The target is a ferrous iron transporter FeoA-like domain-containing protein from Chloroflexota.

Target sequence: MIPVAVMNLSMAASGEKVRMVSIQGGHELRKRLADLGLNIGEEVYVIQVACDGPMLLGVKDSRLAIGRGMAHKIMVEPA

Starting nanobody, numbered sequentially along the chain: QWQLVESGGGLVQAGGSLRLSCTASGFTISSYIMAWYRQTAGNEREWVAFISRGGHTSYAKSVKGRFTISRDNAKNTVYLQMNSLKPEDTAVYYCATFVPDPDGIYVPGYWGQGTPVTVSS

Structure prediction before any mutation:
């Protein structure tokens, strides 16, 4: 069995589809992300990565942006 | 209090153009990511375009090349220039401001009331 490569979300490129594996943070952060649709196991589409701002993401029918520091706390795998 | 007001919607023939405006009050848009969404009856709001604080833009595939988002920070206004309109572009168009929380998560925090656009064939 070959392990799936896990990376932080900030490494993902525009157009990539990834799956959430874990969140490096406390219970309140995980709950807040879950309320926005960012649950462990959820597929996330990276719509845009811009050098002057946060990452723009698609999750189901929602759109949100996250700062690069927050993106470092979210671990993902290729979907 | 923060408010966004869209205007410029209406009825237009296919192939035509419209320019939507979104004017903010109670805050200065220069500090915020701004976006346009649209909604057809019975469907969830669909993202259309995004403009960063630094002016970087991004578009949904269905509108890329036909729509242009821009901002005029001096007028506290965001625009959506819509060209080569199709009947499929018929929707209520909403302006939104992405608001960061302390964890660096940006979600649409304020919405306008919407401006209806109808594109007839």
């Amino acid at each position: 069995m070959i392990p799936v490569a896990v990376m932080n979300l900030s490494m993902a490129a525009s157009g990539e589809k990834v799956r959430m594996v874990s969140i490096q943070g406390g219970h309140e952060l995980r709950k807040r992300l879950a309320d926005l649709g960012l649950n462990i196991g959820e597929e996330v589409y990276v719509i845009q990565v811009a050098c002057d701002g946060p990452m723009l993401l698609g999750v189901k029918d929602s759109r949100l942006a996250i700062g690069r520091g927050m993106a470092h706390k979210i671990m993902v795998e290729p979907a | 209090q923060w408010q966004l007001v869209e205007s410029g919607g209406g009825l237009v023939q296919a192939g035509g153009s419209l320019r939507l405006s979104c004017t903010a009050s109670g805050f200065t848009i220069s500090s915020y990511i701004m976006a346009w969404y649209r909604q057809t009856a019975g469907n969830e709001r669909e993202w259309v375009a995004f403009i960063s604080r630094g002016g970087h833009t991004s578009y949904a595939k269905s509108v890329k090349g036909r729509f242009t988002i821009s901002r005029d920070n001096a007028k506290n206004t965001v625009y959506l220039q819509m060209n080569s309109l199709k009947p499929e572009d018929t929707a209520v168009y909403y302006c939104a401001t992405f608001v960061p929380d302390p964890d660096g998560i940006y979600v649409p925090g304020y919405w306008g009331q919407g401006t209806p656009v109808t594109v007839s064939s």

All structures and binding changes here come from a model's prediction of each variant's interface, not from measurement.

The first variant carries two mutations in the nanobody's CDR2, Ser52Gln and His56Ser. Ser52 hydrogen-bonds to the target's Asp52, while His56 lies against the target's Gln48 and hydrogen-bonds to it. The pair is predicted to improve binding, and this variant becomes the current lead. Gln52 now bonds to the target's Gln48 and Pro54 backbone, while Ser56 only grazes Gln48. The longer amide probably helps by bridging two target sites, though neither mutation is tested alone.

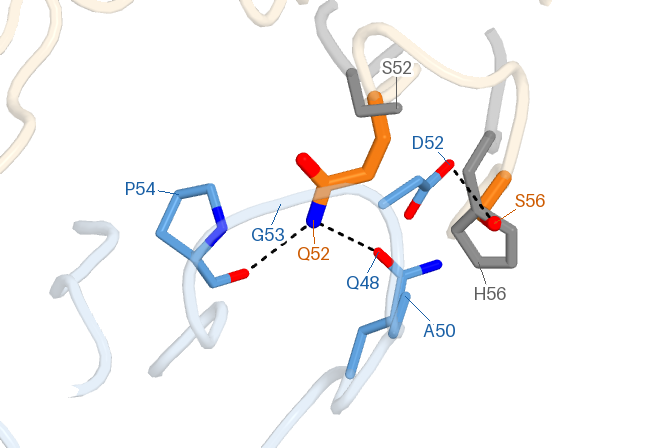
Ser52Gln and His56Ser near target Gln48, Asp52 and Pro54, with old side chains gray, new ones orange and target residues blue. These views use one predicted model apiece and draw its polar contacts as dashes; a bond that most other predictions lack is treated as absent in the text.

Gln52Tyr and Gly54Tyr put rings in place of that bridging glutamine and of a glycine that brushes the target's Asp52. Computed binding drops sharply. The model cannot place this nanobody reliably, so there are no new contacts to read. Two bulky side chains may be more than this part of CDR2 can fit.

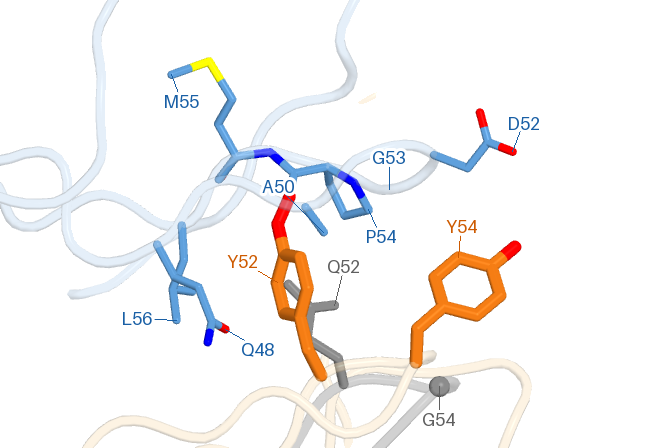
Gln52Tyr and Gly54Tyr, with target Gln48, Asp52, Pro54 and Leu56.

Gly55Phe changes a CDR2 glycine that has no consistent contact with the target. The modelled interaction stays about the same, and the mutation is not kept. The phenylalanine finds no lasting partner either, which suggests that hydrophobic bulk adds little unless it meets the target.

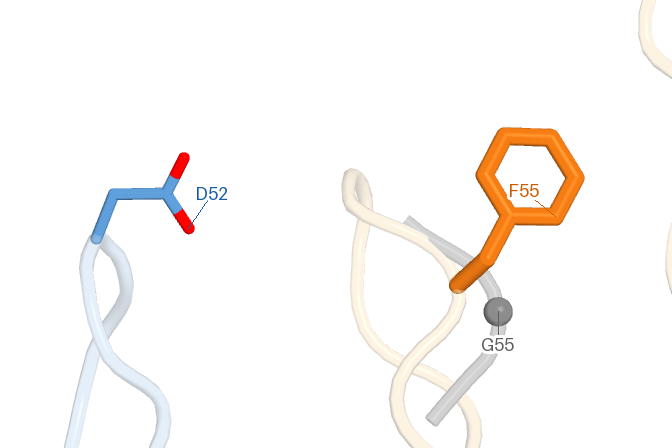
Gly55Phe, shown with target Asp52.

In CDR3, Val107Thr alters a residue that rests on Leu36 in a target helix. The calculation favors it, and Thr107 joins the current lead. Threonine has nearly the shape of valine and touches the same leucine, so the contacts do not explain the gain. A hydroxyl may simply suit a partly exposed position better than a methyl does.

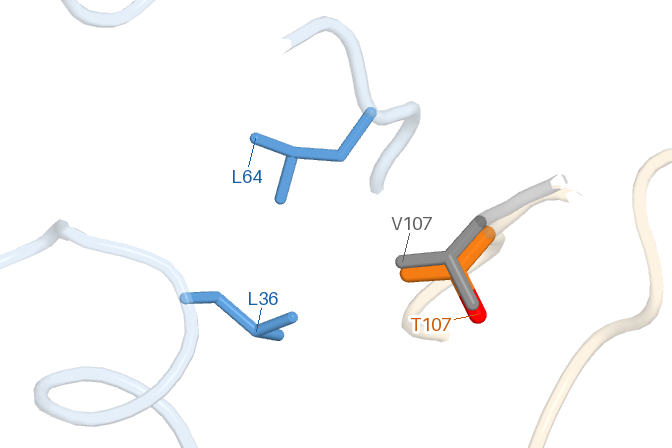
Val107Thr beside target Leu36 and Leu64.

The next variant combines Ser56His with Tyr106Trp. Ser56 skims the target's Gln48, Ala50 and Asp52. Tyr106, in CDR3, covers the target's Pro54, Ala65 and Ile66 and pairs its backbone with that of Ala65. Predicted binding is essentially unchanged, so the current lead stays. His56 hardly reaches Gln48, and Trp106 keeps the tyrosine's contacts except Ile66. Elsewhere, packing is gained on the target's Leu56 and Arg63 and lost on its Leu29 and Leu36, shifts that may cancel.

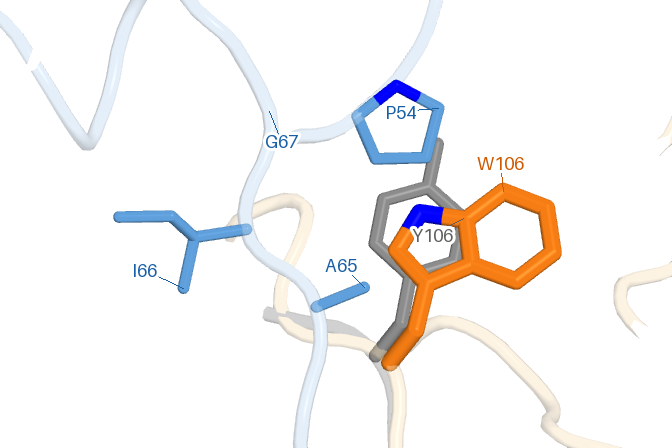
Tyr106Trp with target Pro54, Ala65 and Ile66.

Ile33Leu and Ile105Leu each move the branch point of a side chain. Ile33, in CDR1, touches the target's Pro54, and Ile105, in CDR3, nestles among the target's Arg32, Leu33, Leu36 and Ile66. The modelled interaction gets weaker. The nanobody's Leu33 shifts to target Leu56, and Leu105 trades target Arg32 for Met70. Its Ser56 gains a backbone hydrogen bond to target Asp52, but its Phe98 loses target Leu64. The rearranged packing may fit less well, and either mutation could be responsible.

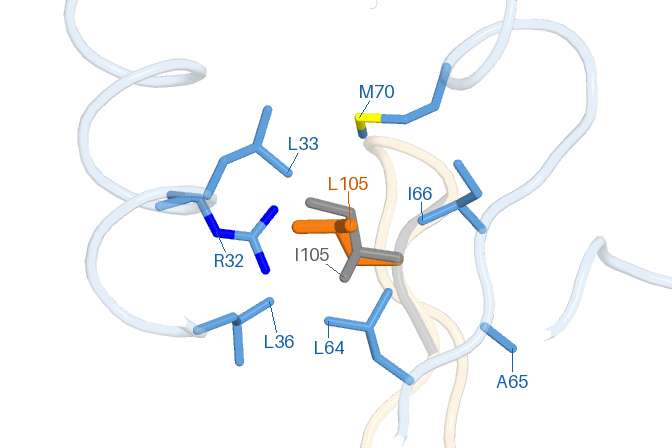
Ile105Leu among target Arg32, Leu33, Leu36, Ile66 and Met70.

Ile33Tyr and Gly54Ser enlarge the CDR1 residue on the target's Pro54 and the CDR2 glycine near the target's Asp52. The calculation strongly disfavors the pair and yields no dependable bound arrangement. The ring could crowd the proline, or the loop could need a backbone shape that glycine adopts more easily than serine.

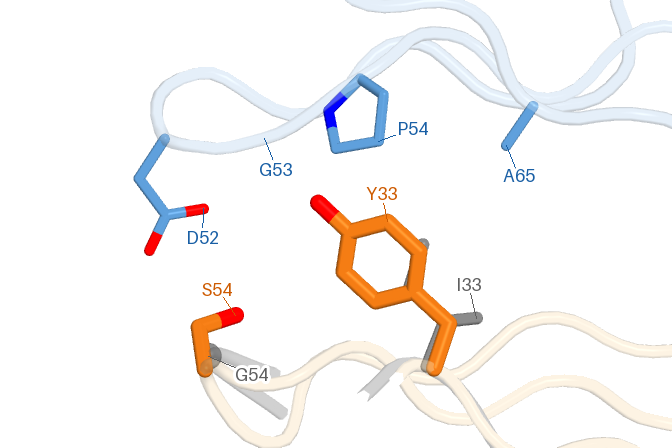
Ile33Tyr and Gly54Ser, with target Asp52, Pro54 and Ala65.

Gln52Thr comes with Tyr106Glu, replacing both the bridge between the target's Gln48 and Pro54 and the ring over its Pro54, Ala65 and Ile66. Computed binding goes down. Thr52 bonds to target Asp52 instead. Glu106 holds on to Ala65 alone, and the nanobody's Gly104 loses its backbone bond to target Gly67. Both the missing bridge and the reduced packing plausibly contribute.

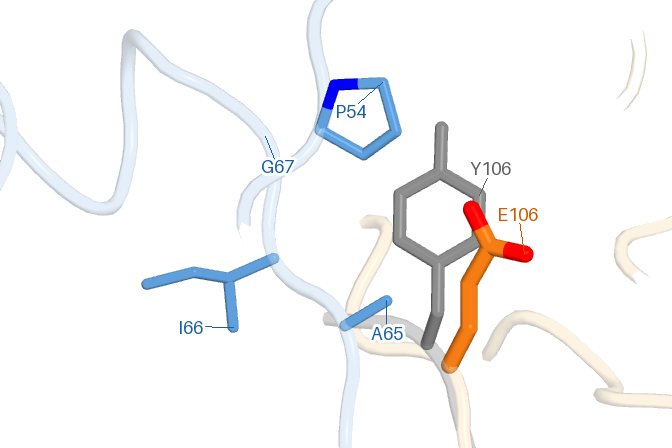
Tyr106Glu with target Pro54, Ala65, Ile66 and Gly67.

Ser56Asn and Phe98Leu change a serine at the fringe of the interface and a CDR3 ring that leans on the target's Leu64. Together they are predicted to impair binding severely. No trustworthy complex emerges to show why. Since nanobody position 56 has tolerated both serine and histidine, the lost ring is the likelier cause.

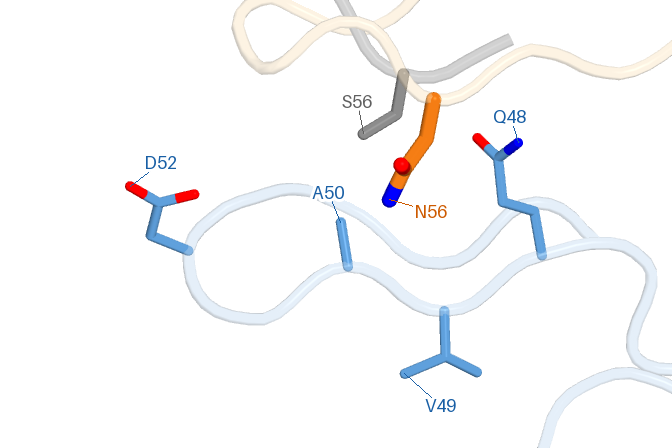
Ser56Asn near target Gln48, Ala50 and Asp52.

Ile33Leu appears again, now with Asp103Tyr. Ile33 sits on the target's Pro54, while Asp103, in CDR3, touches the target's Leu29 and Met70 and forms a salt bridge with its Arg32. The modelled interaction gets much stronger, and both mutations enter the current lead. The nanobody's Leu33 stays on Pro54, and Tyr103 spreads over Leu29, Arg32 and Met70, although Thr107 slips off target Leu36. A ring probably suits these helical residues better than a small charged group, since even arginine offers a hydrocarbon stem to pack against. The leucine's share of the gain cannot be separated.

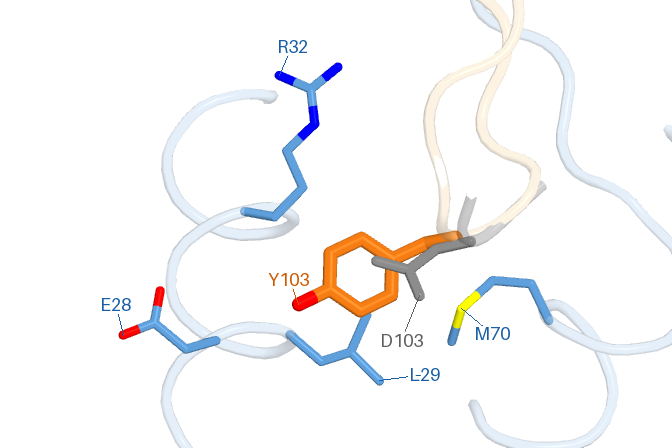
Asp103Tyr with target Leu29, Arg32 and Met70.

Phe98Met, on its own, swaps the ring on the target's Leu64 for a flexible chain. Computed binding falls steeply. Met98 makes no persistent contact, and the nanobody's Leu33 leaves target Pro54. New contacts with the target's Ile66 and Asp52 backbone do not compensate. Position 98 seems to need the shape of a ring as well as its hydrophobicity.

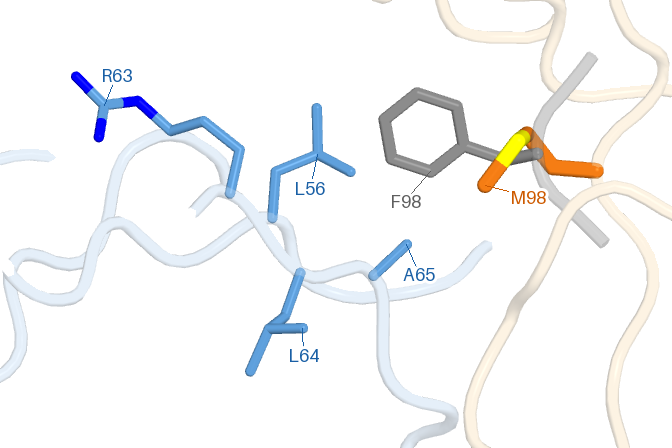
Phe98Met with target Leu56, Arg63, Leu64 and Ala65.

Ser58Met and Pro108Tyr replace a CDR2 serine hydrogen-bonded to the target's Gln48 and a CDR3 proline in glancing contact with the target's Arg63. The variant is heavily disfavored by the calculation, and its position on the target is uncertain. Methionine lacks serine's hydroxyl, and removing proline may loosen CDR3, but neither explanation can be checked against contacts.

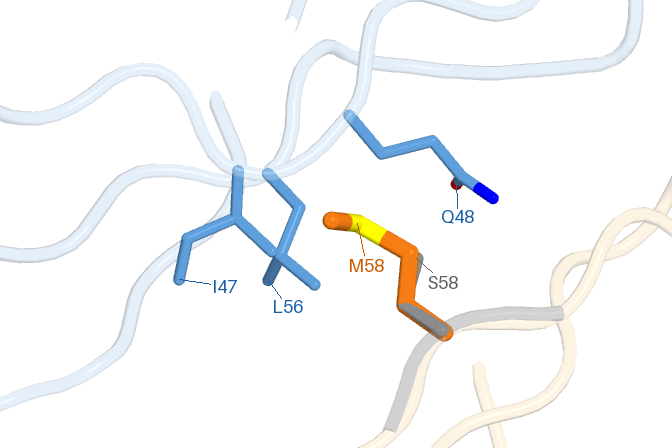
Ser58Met laid onto the earlier design's pose, with target Ile47, Gln48 and Leu56.

Tyr103Trp enlarges the ring lying across the target's Leu29, Arg32 and Met70. Computed binding holds roughly level, and the current lead keeps tyrosine. Trp103 covers Leu29 and Arg32 and reaches target Glu28 in place of Met70. The nanobody's Ile105 moves from target Leu36 to Met70, and Thr107 takes over Leu36. This patch appears to accept either large aromatic.

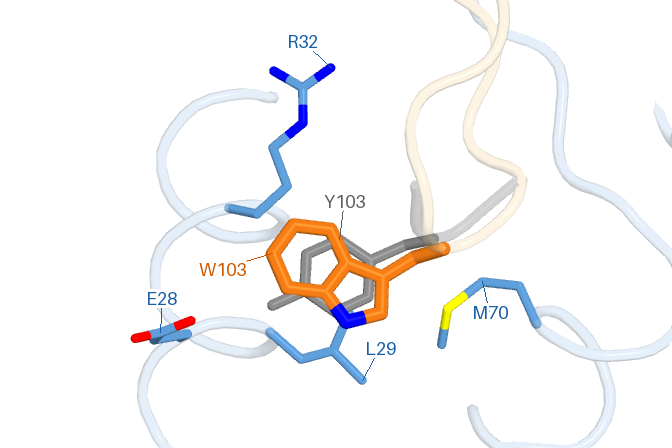
Tyr103Trp with target Glu28, Leu29, Arg32 and Met70.

Gln52His changes only the residue that bonds to the target's Gln48 and Pro54 backbone. It is predicted to impair binding greatly. His52 lies against the target's Ala50, Asp52 and Gly53 but makes neither hydrogen bond. This is the clearest sign that glutamine's reach and bonding geometry matter here, and that nearby packing is a poor substitute.

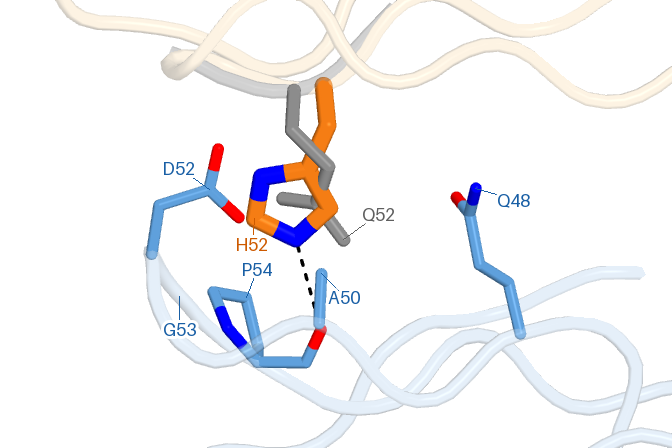
Gln52His with target Gln48, Ala50, Asp52, Gly53 and Pro54.

Asp101Glu and Tyr103Gly both lie in CDR3, where Asp101 forms a salt bridge with the target's Arg32 and Tyr103 covers that arginine along with target Leu29 and Met70. The modelled interaction weakens. Glu101 preserves the salt bridge, but Gly103 scarcely meets Leu29 or Met70, and neighboring CDR3 contacts shuffle. Loss of the ring's surface is the more likely cause.

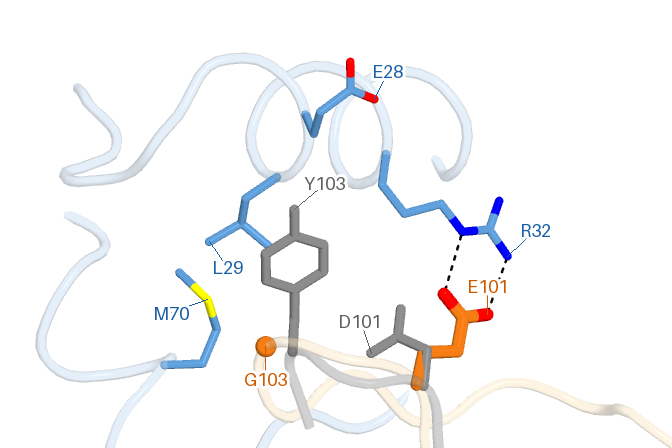
Tyr103Gly and Asp101Glu, with target Leu29, Arg32 and Met70.

Gln52Thr is now paired with Gly54Ser. In the current lead, Gln52 links the target's Gln48 and Pro54, and Gly54 has no regular partner. Computed binding goes down by a wide margin. Thr52 only brushes Gln48, while Ser54 gains a hydrogen bond to target Asp52. Threonine is probably too short to form the bridge, and the new bond apparently cannot make up for it.

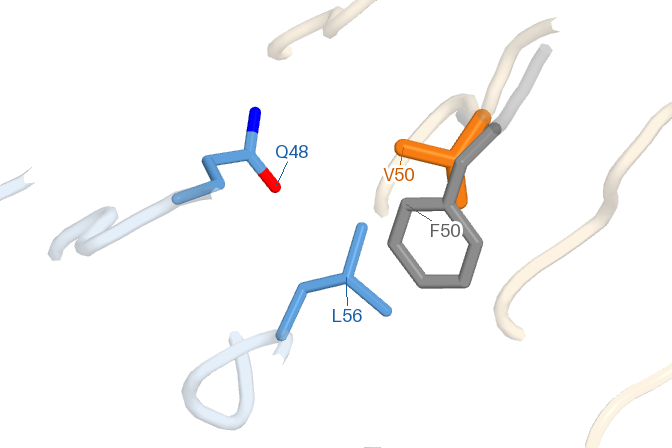
Gln52Thr and Gly54Ser, with target Gln48, Asp52 and Pro54.

Phe50Val shrinks a CDR2 side chain that presses on Leu56 in a target strand. The calculation disfavors it. Val50 still touches Leu56, so no lost partner accounts for the result, but the smaller side chain presumably fills the space less completely.

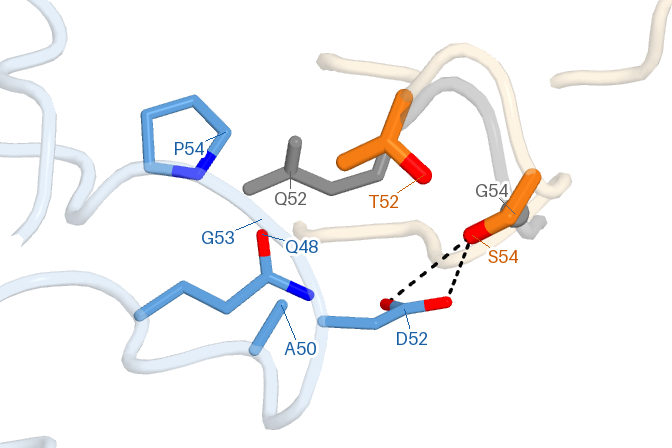
Phe50Val beside target Gln48 and Leu56.

Thr57Ala and Phe98Tyr alter a CDR2 residue whose backbone bonds to the target's Gln48 and the ring on the target's Leu64. Computed binding goes up, and the current lead takes both. Ala57 keeps the backbone bond. Tyr98 stays on Leu64, adds packing against target Arg63 and hydrogen-bonds to that residue's backbone, while the nanobody's Ile105 exchanges target Leu33 for Met70. Keeping the ring while adding a hydroxyl is a plausible source of the gain, though Ala57 may contribute.

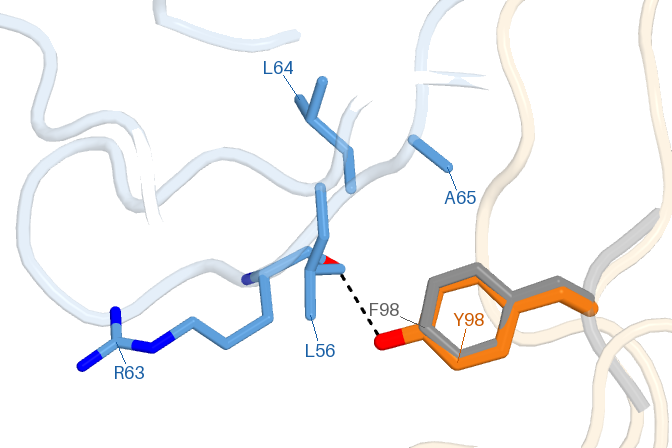
Phe98Tyr with target Leu56, Arg63, Leu64 and Ala65.

This last variant is the best overall and is predicted to bind far better than the starting nanobody. It carries Ile33Leu, Ser52Gln, His56Ser, Thr57Ala, Phe98Tyr, Asp103Tyr and Val107Thr, and its interface is modelled with confidence.

Final sequence: QWQLVESGGGLVQAGGSLRLSCTASGFTISSYLMAWYRQTAGNEREWVAFIQRGGSASYAKSVKGRFTISRDNAKNTVYLQMNSLKPEDTAVYYCATYVPDPYGIYTPGYWGQGTPVTVSS

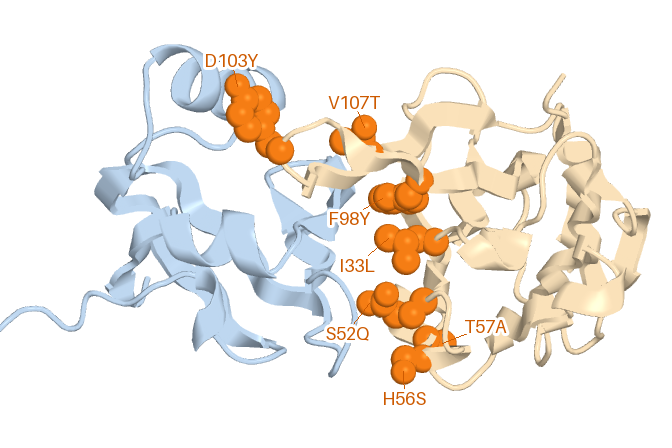
The final complex, with the target pale blue, the nanobody pale orange and side chains that differ from the start as orange spheres.

Against this target's helices, the predictions favor a large aromatic at nanobody position 103, an acidic residue at 101 to pair with target Arg32, and the hydrophobic Ile105 against target Leu36 and Met70. Threonine is preferred to valine at 107. Along the target's stretch from Arg63 to Gly67, they favor rings at nanobody positions 98 and 106, with tyrosine at both in the best design, and backbone hydrogen bonds from 104 and 106.

Around the target's Gln48, Pro54 and Leu56, they favor glutamine at nanobody position 52 as a hydrogen-bonding bridge, phenylalanine at 50 and an aliphatic residue at 33, supported by the framework's Trp47 and the backbone of 57. The clearest things to avoid are replacing Gln52 and removing the ring at 50 or 98. Variants that alter Gly54, or Ser58 and Pro108, also fare very poorly in the calculation, though those mutations appear only in pairs.